# Fitting a minibinder to a helix-turn-helix protein

How can a small protein cover an oily patch while accommodating the charges and backbone groups around it? That is the problem posed by this site on an HTH cro/C1-type domain-containing protein, where nonpolar side chains on helices lie beside a loop and among acidic and basic residues.

Target sequence: MQQSELGARIERRRKEIGMGQTELAFKAGVSQSLITHLATGRVCKVDCFKIFHIADALGVDPRWLSFGDTGA

Starting minibinder, 81 residues: PSFPERILEKFLNSSLEGKRQILIELSKVAAIMSPFFEFDEEENRKDIDKMIKLIEKGSSFGIRFLFWLASIFEDYLKLLQ

Modelled complex:
Amino acid sequence: MQQSELGARIERRRKEIGMGQTELAFKAGVSQSLITHLATGRVCKVDCFKIFHIADALGVDPRWLSFGDTGA
Amino acid sequence: PSFPERILEKFLNSSLEGKRQILIELSKVAAIMSPFFEFDEEENRKDIDKMIKLIEKGSSFGIRFLFWLASIFEDYLKLLQ
Repeated sequence: MQQSELGARIERRRKEIGMGQTELAFKAGVSQSLITHLATGRVCKVDCFKIFHIADALGVDPRWLSFGDTGA
Repeated sequence: PSFPERILEKFLNSSLEGKRQILIELSKVAAIMSPFFEFDEEENRKDIDKMIKLIEKGSSFGIRFLFWLASIFEDYLKLLQ
């Protein structure tokens, strides 16, 4: 199973701030299964509304989450 | 004013249906620009209507969401040049 770049960025930031997957799901208002599937690579596409909520919960720029290192 | 600010002005001056069309078009372009995005007009209909209310109220969340999508759209327009 291959983790997408999106899933990798979510997991890296989540771990950096010490946030559990359940906590992230709660803060972003998304299912825990979505967070788990993003982490494992079972899901690699998410609607822009969920992307923005996840970025907000992680305290990151949604452009970085979506496109990677843009403007760093 | 910046491109995102011009989009916000157009949005606030639009009818309800115009506001929906702006968000639909911005969301479709975002899905073109990123391999990680998807968008379905019917599945996301409630999300669109909820976001319209947040933007109209001037909430930080709504404004930041619109600015985020507008910035992606601005990048898309540069590719068309």

All structures and binding outcomes here are computed, not measured. Each candidate is built on the running best, initially the starting design. Residues belong to the binder unless marked as the target's.

## Candidate 1

In the binder's loop, F36 touches target E5 and L6, and F37 touches target C48, I51 and S66. I48, in helix 3, meets target F49. How would F36->L/F37->W/I48->V fare against the running best?

Far worse, the prediction says. L36 loses target E5, W37 trades target C48 for F67 and hydrogen-bonds to target S66, and V48 keeps its partner. Tryptophan may be too bulky here, though no edit is isolated.

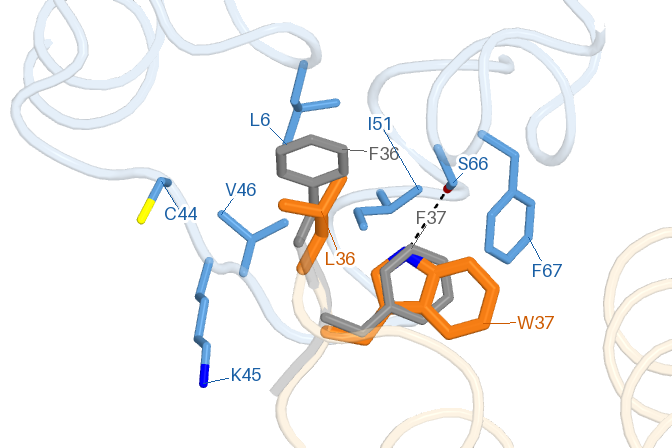
F36->L/F37->W near target L6, I51 and S66, with old side chains gray, new ones orange and target residues blue. In every panel, a dashed line is a polar contact in that particular model; the text counts only contacts that most of the models share.

## Candidate 2

On helix 4, F61 lies against target F52, H53 and D56, W68 covers target C48, I51, F52, P62 and R63, and L69 grazes target C48. Is F61->K/W68->F/L69->V worth making?

Probably, yes: a gain in binding is predicted, and all three edits carry forward. K61 keeps target F52 and forms a salt bridge with target D56. F68 retains target F52, P62 and R63, and V69 settles against target C48. The smaller side chains may let the helix seat better, but the credit cannot be divided.

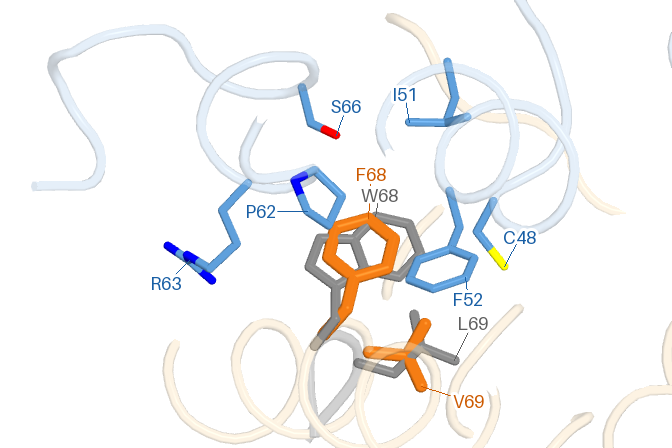
W68->F/L69->V near target C48, F52, P62 and R63.

## Candidate 3

N44, in helix 3, hydrogen-bonds to target D47 and rests against it and target F49. Would N44->A bind more weakly than the running best, or more strongly?

More weakly, as modelled. Alanine keeps only target F49, and a new salt bridge from E43 to target K50 does not compensate. Reaching target D47 appears to matter.

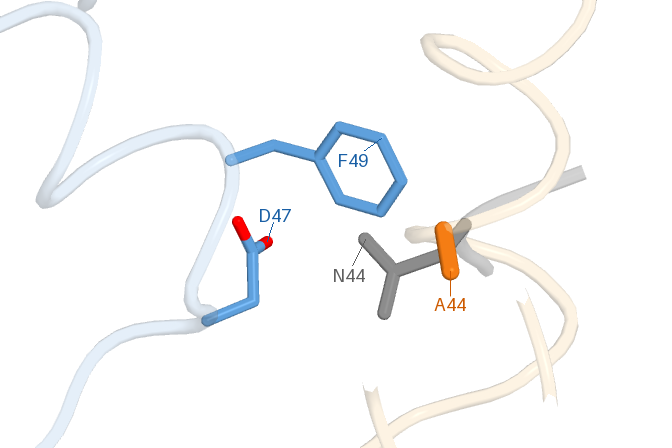
N44->A beside target D47 and F49.

## Candidate 4

The binder's D47, in helix 3, touches target F49 near the like-charged target D47. K61 meets target F52 and D56, and F68 meets target F52, P62 and R63. With D47->L/K61->L/F68->L, is binding tightened or loosened?

Greatly loosened, by the look of the prediction. The binder cannot be placed reliably, so contacts offer no explanation.

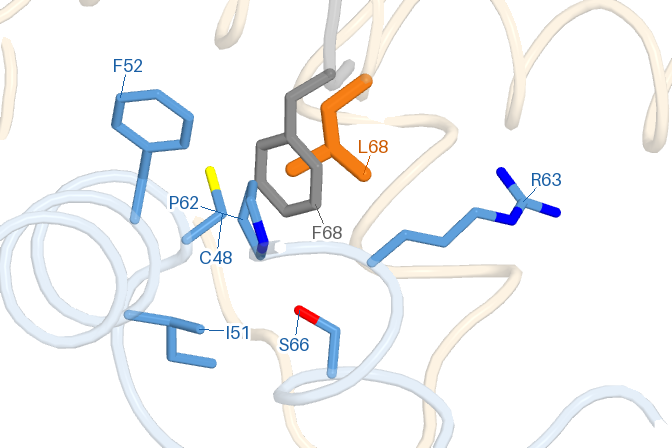
F68->L near target F52, P62 and R63.

## Candidate 5

F36 touches target L6, its loop neighbor F39 brushes target F49, and I72 on helix 4 meets target F67. Judge F36->L/F39->L/I72->T: does binding drop?

Yes, predicted binding drops sharply. L36 touches target Q3 and L6, L39 has no lasting partner, and T72 stays on target F67. Hydrogen bonds from N44 to target D47 and from S71 to target R63 disappear. Shrinking three nonpolar side chains together plausibly thins the interface.

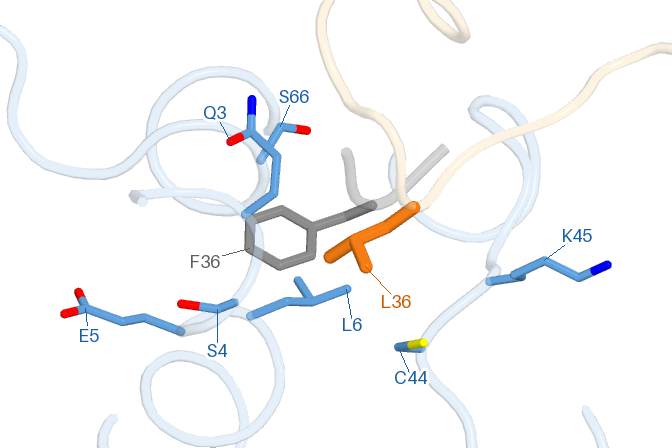
F36->L near target Q3, E5 and L6.

## Candidate 6

In helix 2, S27 skims target C48 and F49, and M33 skims target F67. F68 sits on target F52, P62 and R63. Is S27->Y/M33->Q/F68->Y expected to enhance or reduce affinity?

It is expected to reduce it greatly. Y27 reaches target D47, C48 and F49, Q33 remains marginal, and Y68 adds a hydrogen bond to target S66, while V69 loses target C48. Crowding, or the cost of burying hydroxyls, may outweigh the added contacts.

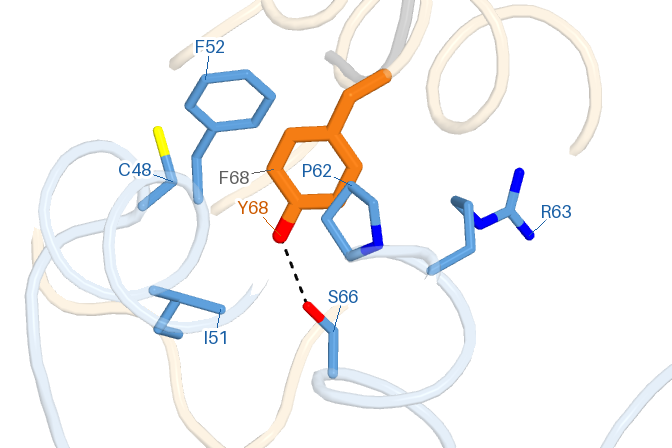
F68->Y near target F52, P62, R63 and S66.

## Candidate 7

F36 rests on target L6, while D47 and, faintly, F39 touch target F49. Were the binder to carry F36->M/F39->Y/D47->L, how would it fare?

It is predicted to fare far worse. M36 and L47 keep those partners, but Y39 finds none, and N44 loses its hold on target D47. That loss may contribute, and removing the like-charge pairing does not rescue the combination.

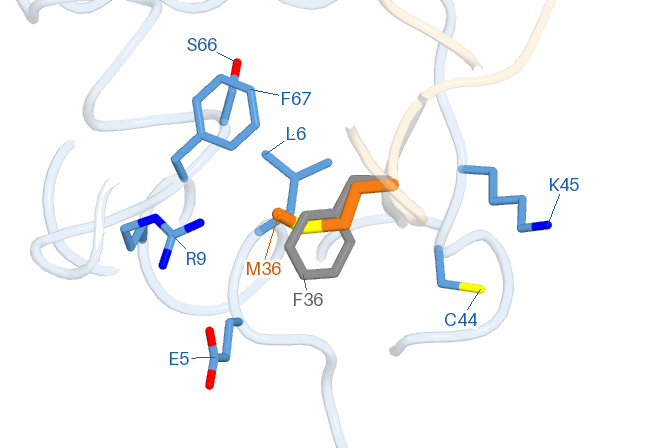
F36->M near target E5, L6 and R9.

## Candidate 8

S27 grazes target C48 and F49, F37 contacts target C48, I51 and S66, and D75 on helix 4 forms a salt bridge with target R63. Would S27->E/F37->Y/D75->N pay off?

Probably not, as binding is predicted to fall. E27 meets target F49 and Y37 adds a hydrogen bond to target S66, but neutral N75 has no stable contact. The lost salt bridge is one plausible cause.

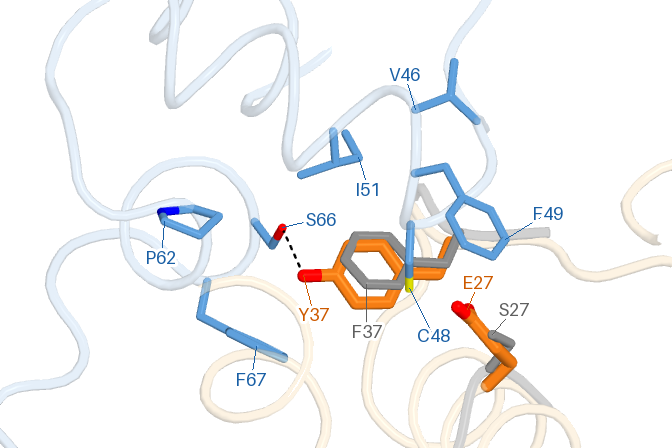
F37->Y/S27->E near target C48, F49, I51 and S66.

## Candidate 9

The binder's D47 leans on target F49, close to the negative charge of target D47. Would D47->R make binding weaker or stronger?

Weaker, according to the prediction. R47 keeps target F49 but lies against the positive target K50, and N44 no longer nestles against target D47. With both charges nearby on the target, reversal seems to exchange one repulsion for another.

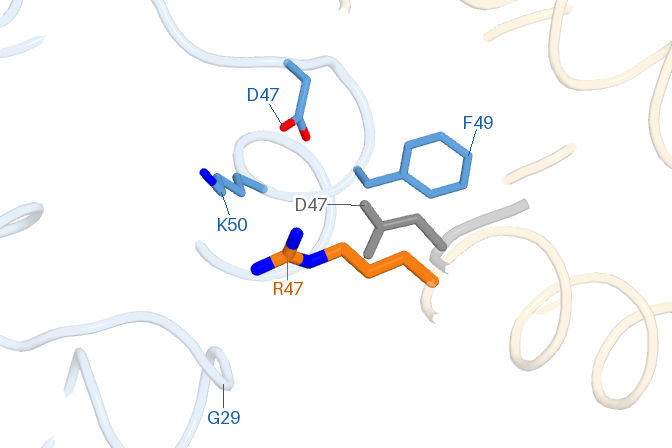
D47->R near target D47, F49 and K50.

## Candidate 10

Loop residue E38 runs along target K45 and V46, N44 hydrogen-bonds to target D47, and R64 on helix 4 touches target F52 and pairs with target D56. Does E38->K/N44->A/R64->W tighten or loosen binding?

Modelled binding loosens considerably. K38 preserves a backbone hydrogen bond to target V46 but brings positive charge toward target K45. A44 loses target D47, and W64 keeps only target F52. Giving up two polar links probably contributes.

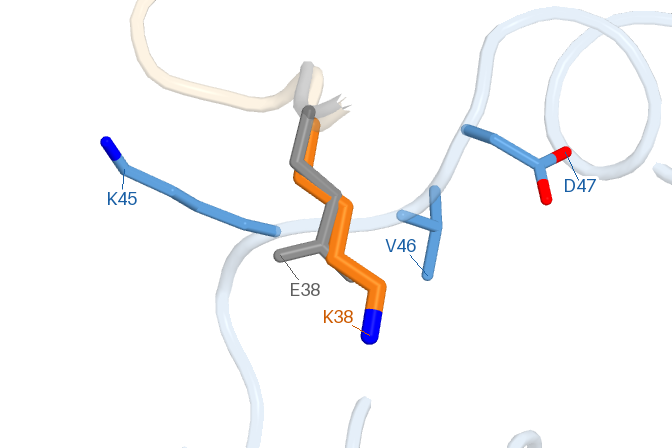
E38->K beside target K45, V46 and D47.

## Candidate 11

F37 touches target C48, I51 and S66, N44 bonds to target D47, and both N44 and the binder's D47 meet target F49. Does binding drop with F37->Y/N44->R/D47->E?

Yes, a drop is predicted. Y37 hydrogen-bonds to target S66, E47 hydrogen-bonds to target H53, and R44 forms a salt bridge with target D47 while approaching the like-charged target K50. The new bonds may not repay that repulsion and the cost of shedding water.

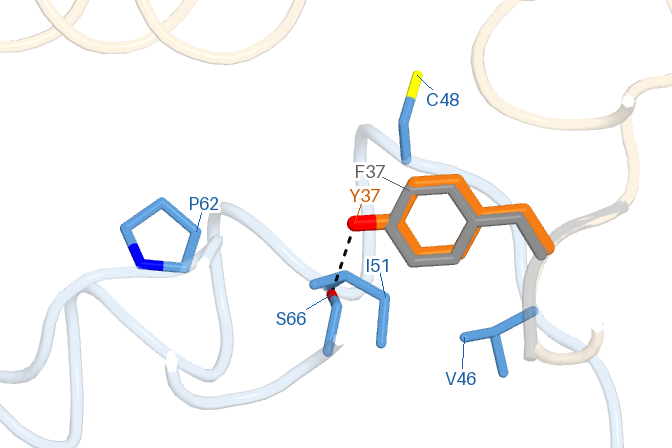
F37->Y near target C48, I51 and S66.

## Candidate 12

Target F49 is touched lightly by F39 and more fully by N44 and M51 of helix 3. Should F39->L/N44->G/M51->F enhance affinity or reduce it?

A large reduction is expected. F51 spreads across target F49, F52 and H53, but L39 disengages and G44 loses the hydrogen bond to target D47. Glycine may also destabilize the helix.

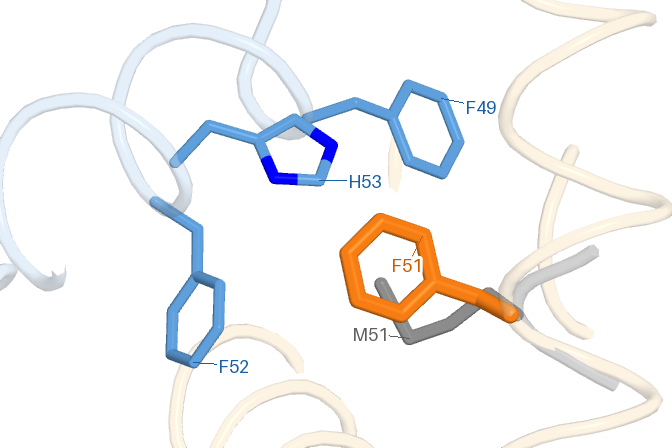
M51->F beside target F49, F52 and H53.

## Candidate 13

E38 lines target K45 and V46, D47 meets target F49, and F68 covers target F52, P62 and R63. How would E38->Q/D47->Y/F68->Q compare with the running best?

It is computed to be far worse, with no dependable binding arrangement to inspect. Putting polar glutamine on a largely nonpolar patch could be costly, but that is conjecture.

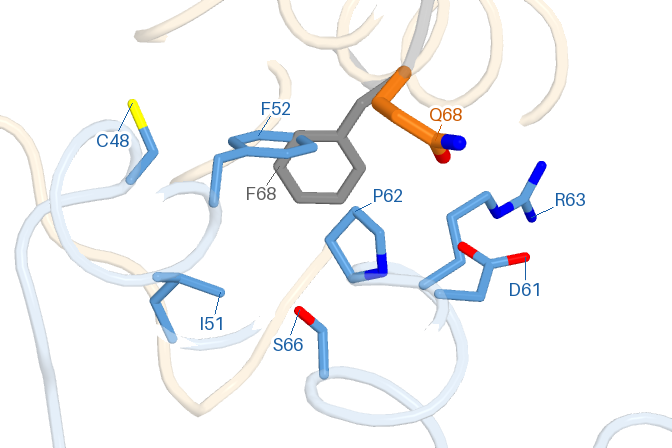
F68->Q near target I51, F52, P62 and R63.

## Candidate 14

The ring of F37 presses against target C48, I51 and S66. Is F37->I worthwhile?

Probably, yes: binding is predicted to improve, and the edit joins the running best. I37 keeps target C48 and I51 but releases target S66. S34 now touches that serine and hydrogen-bonds to its backbone, and M33 meets target F67, although V69 loses target C48. A compact side chain may let the loop settle closer, consistent with the setbacks in combinations carrying tryptophan or tyrosine here.

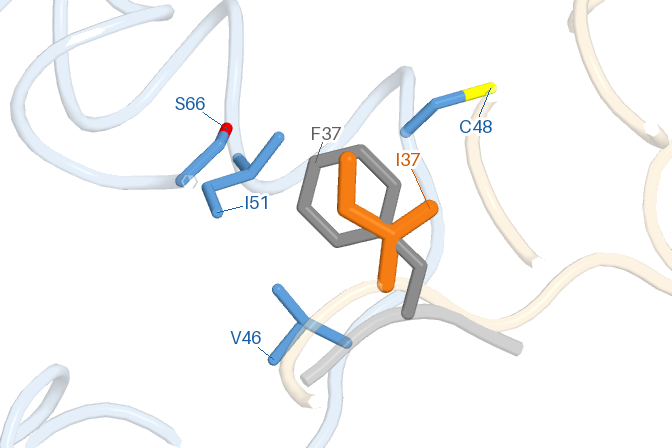
F37->I near target V46, C48, I51 and S66.

## Candidate 15

E38 now lies along target K45, V46 and D47. The binder's D47 touches target F49, and F68 covers target I51, F52, P62 and R63. Would E38->K/D47->G/F68->A bind more weakly or more strongly?

Much more weakly, the modelling suggests. K38 retains its backbone hydrogen bonds, but G47 scarcely reaches target F49 and A68 keeps only target P62. Removing the ring likely leaves a gap, though the other edits may share the blame.

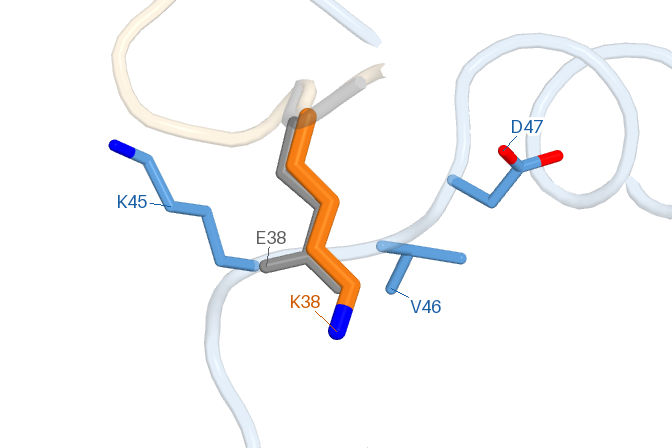
E38->K alongside target K45, V46 and D47.

## Candidate 16

K61 touches target F52 and forms a salt bridge with target D56. With K61->F, is binding tightened or loosened?

Seemingly neither: predicted binding is about the same, so K61 stays. The restored phenylalanine lies against target F52, H53 and D56, perhaps replacing charge pairing with broader contact. This suggests that candidate 2 owes more to its other two edits.

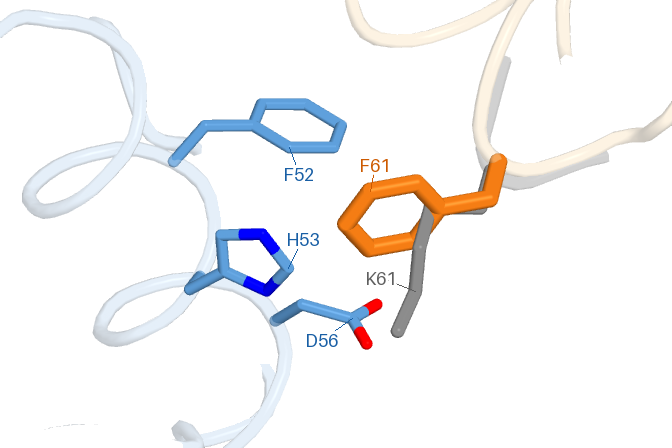
K61->F beside target F52, H53 and D56.

## Candidate 17

F36 contacts target E5 and L6, N44 meets target D47 and F49, and K61 meets target F52 and D56. Judge F36->Y/N44->I/K61->Q: does binding drop?

No, it is predicted to hold steady, and the running best is unchanged. Y36 adds a hydrogen bond to target E5, I44 touches both partners without hydrogen bonding, and Q61 loses the salt bridge. Filling position 44 may matter more than its hydrogen bond, or gains and losses may cancel.

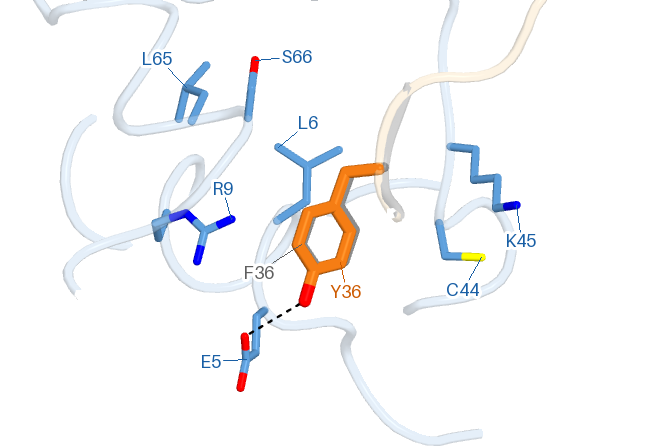
F36->Y near target E5, L6 and R9.

## Candidate 18

Loop residue S34 touches target S66 and F67 and hydrogen-bonds to the backbone of target S66. Is S34->H expected to enhance or reduce affinity?

It is expected to reduce it greatly. H34 keeps the same contacts, but M33 loses target F67 and F68 loses target I51. The larger side chain may wedge the neighboring surfaces apart.

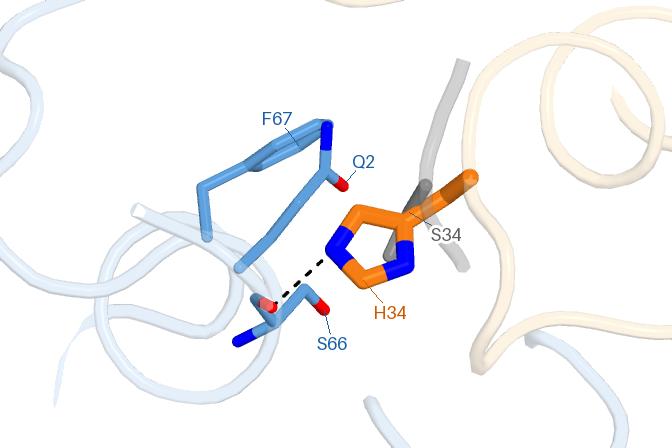
S34->H near target Q2, S66 and F67.

## What the target wants

The overall best design carries F37->I/F61->K/W68->F/L69->V. It is predicted to bind far better than the start, with a confidently modelled interface.

Final sequence: PSFPERILEKFLNSSLEGKRQILIELSKVAAIMSPFIEFDEEENRKDIDKMIKLIEKGSSKGIRFLFFVASIFEDYLKLLQ

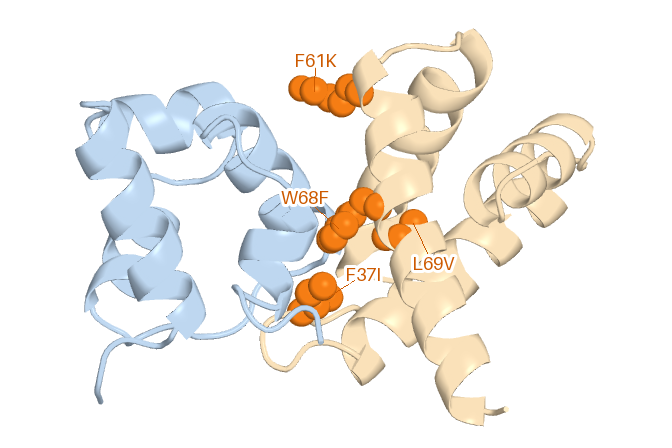
The final complex, with the target pale blue, the binder pale orange and side chains that differ from the start as orange spheres.

The predictions favor a close-fitting loop, with positions 36 and 38 hydrogen-bonding backbone to backbone with target V46, and 38 also with target C48. Single edits give the clearest preferences: compact, nonpolar isoleucine at 37 against target C48 and I51, and small serine over histidine at 34. Combined edits point more tentatively to an aromatic ring at 36, glutamate at 38 and phenylalanine at 39.

Helix 3 covers target F49 with N44, D47, I48 and M51. Position 44 appears to need enough side chain to reach target D47, and position 47 does better with aspartate than arginine despite the nearby like charge. On helix 4, F65 and F68 cover target F52, I72 meets target F67, and R64 and D75 pair with target D56 and R63, respectively. Phenylalanine looks best at 68, though it is never tested alone, while 61 accepts either lysine or phenylalanine.

The predictions discourage bulk at 34 and 37, stripping 44 down to alanine or glycine, and combinations that sacrifice the salt bridges at 64 or 75. Overall, they favor a snug fit over extra hydrogen bonds or larger rings.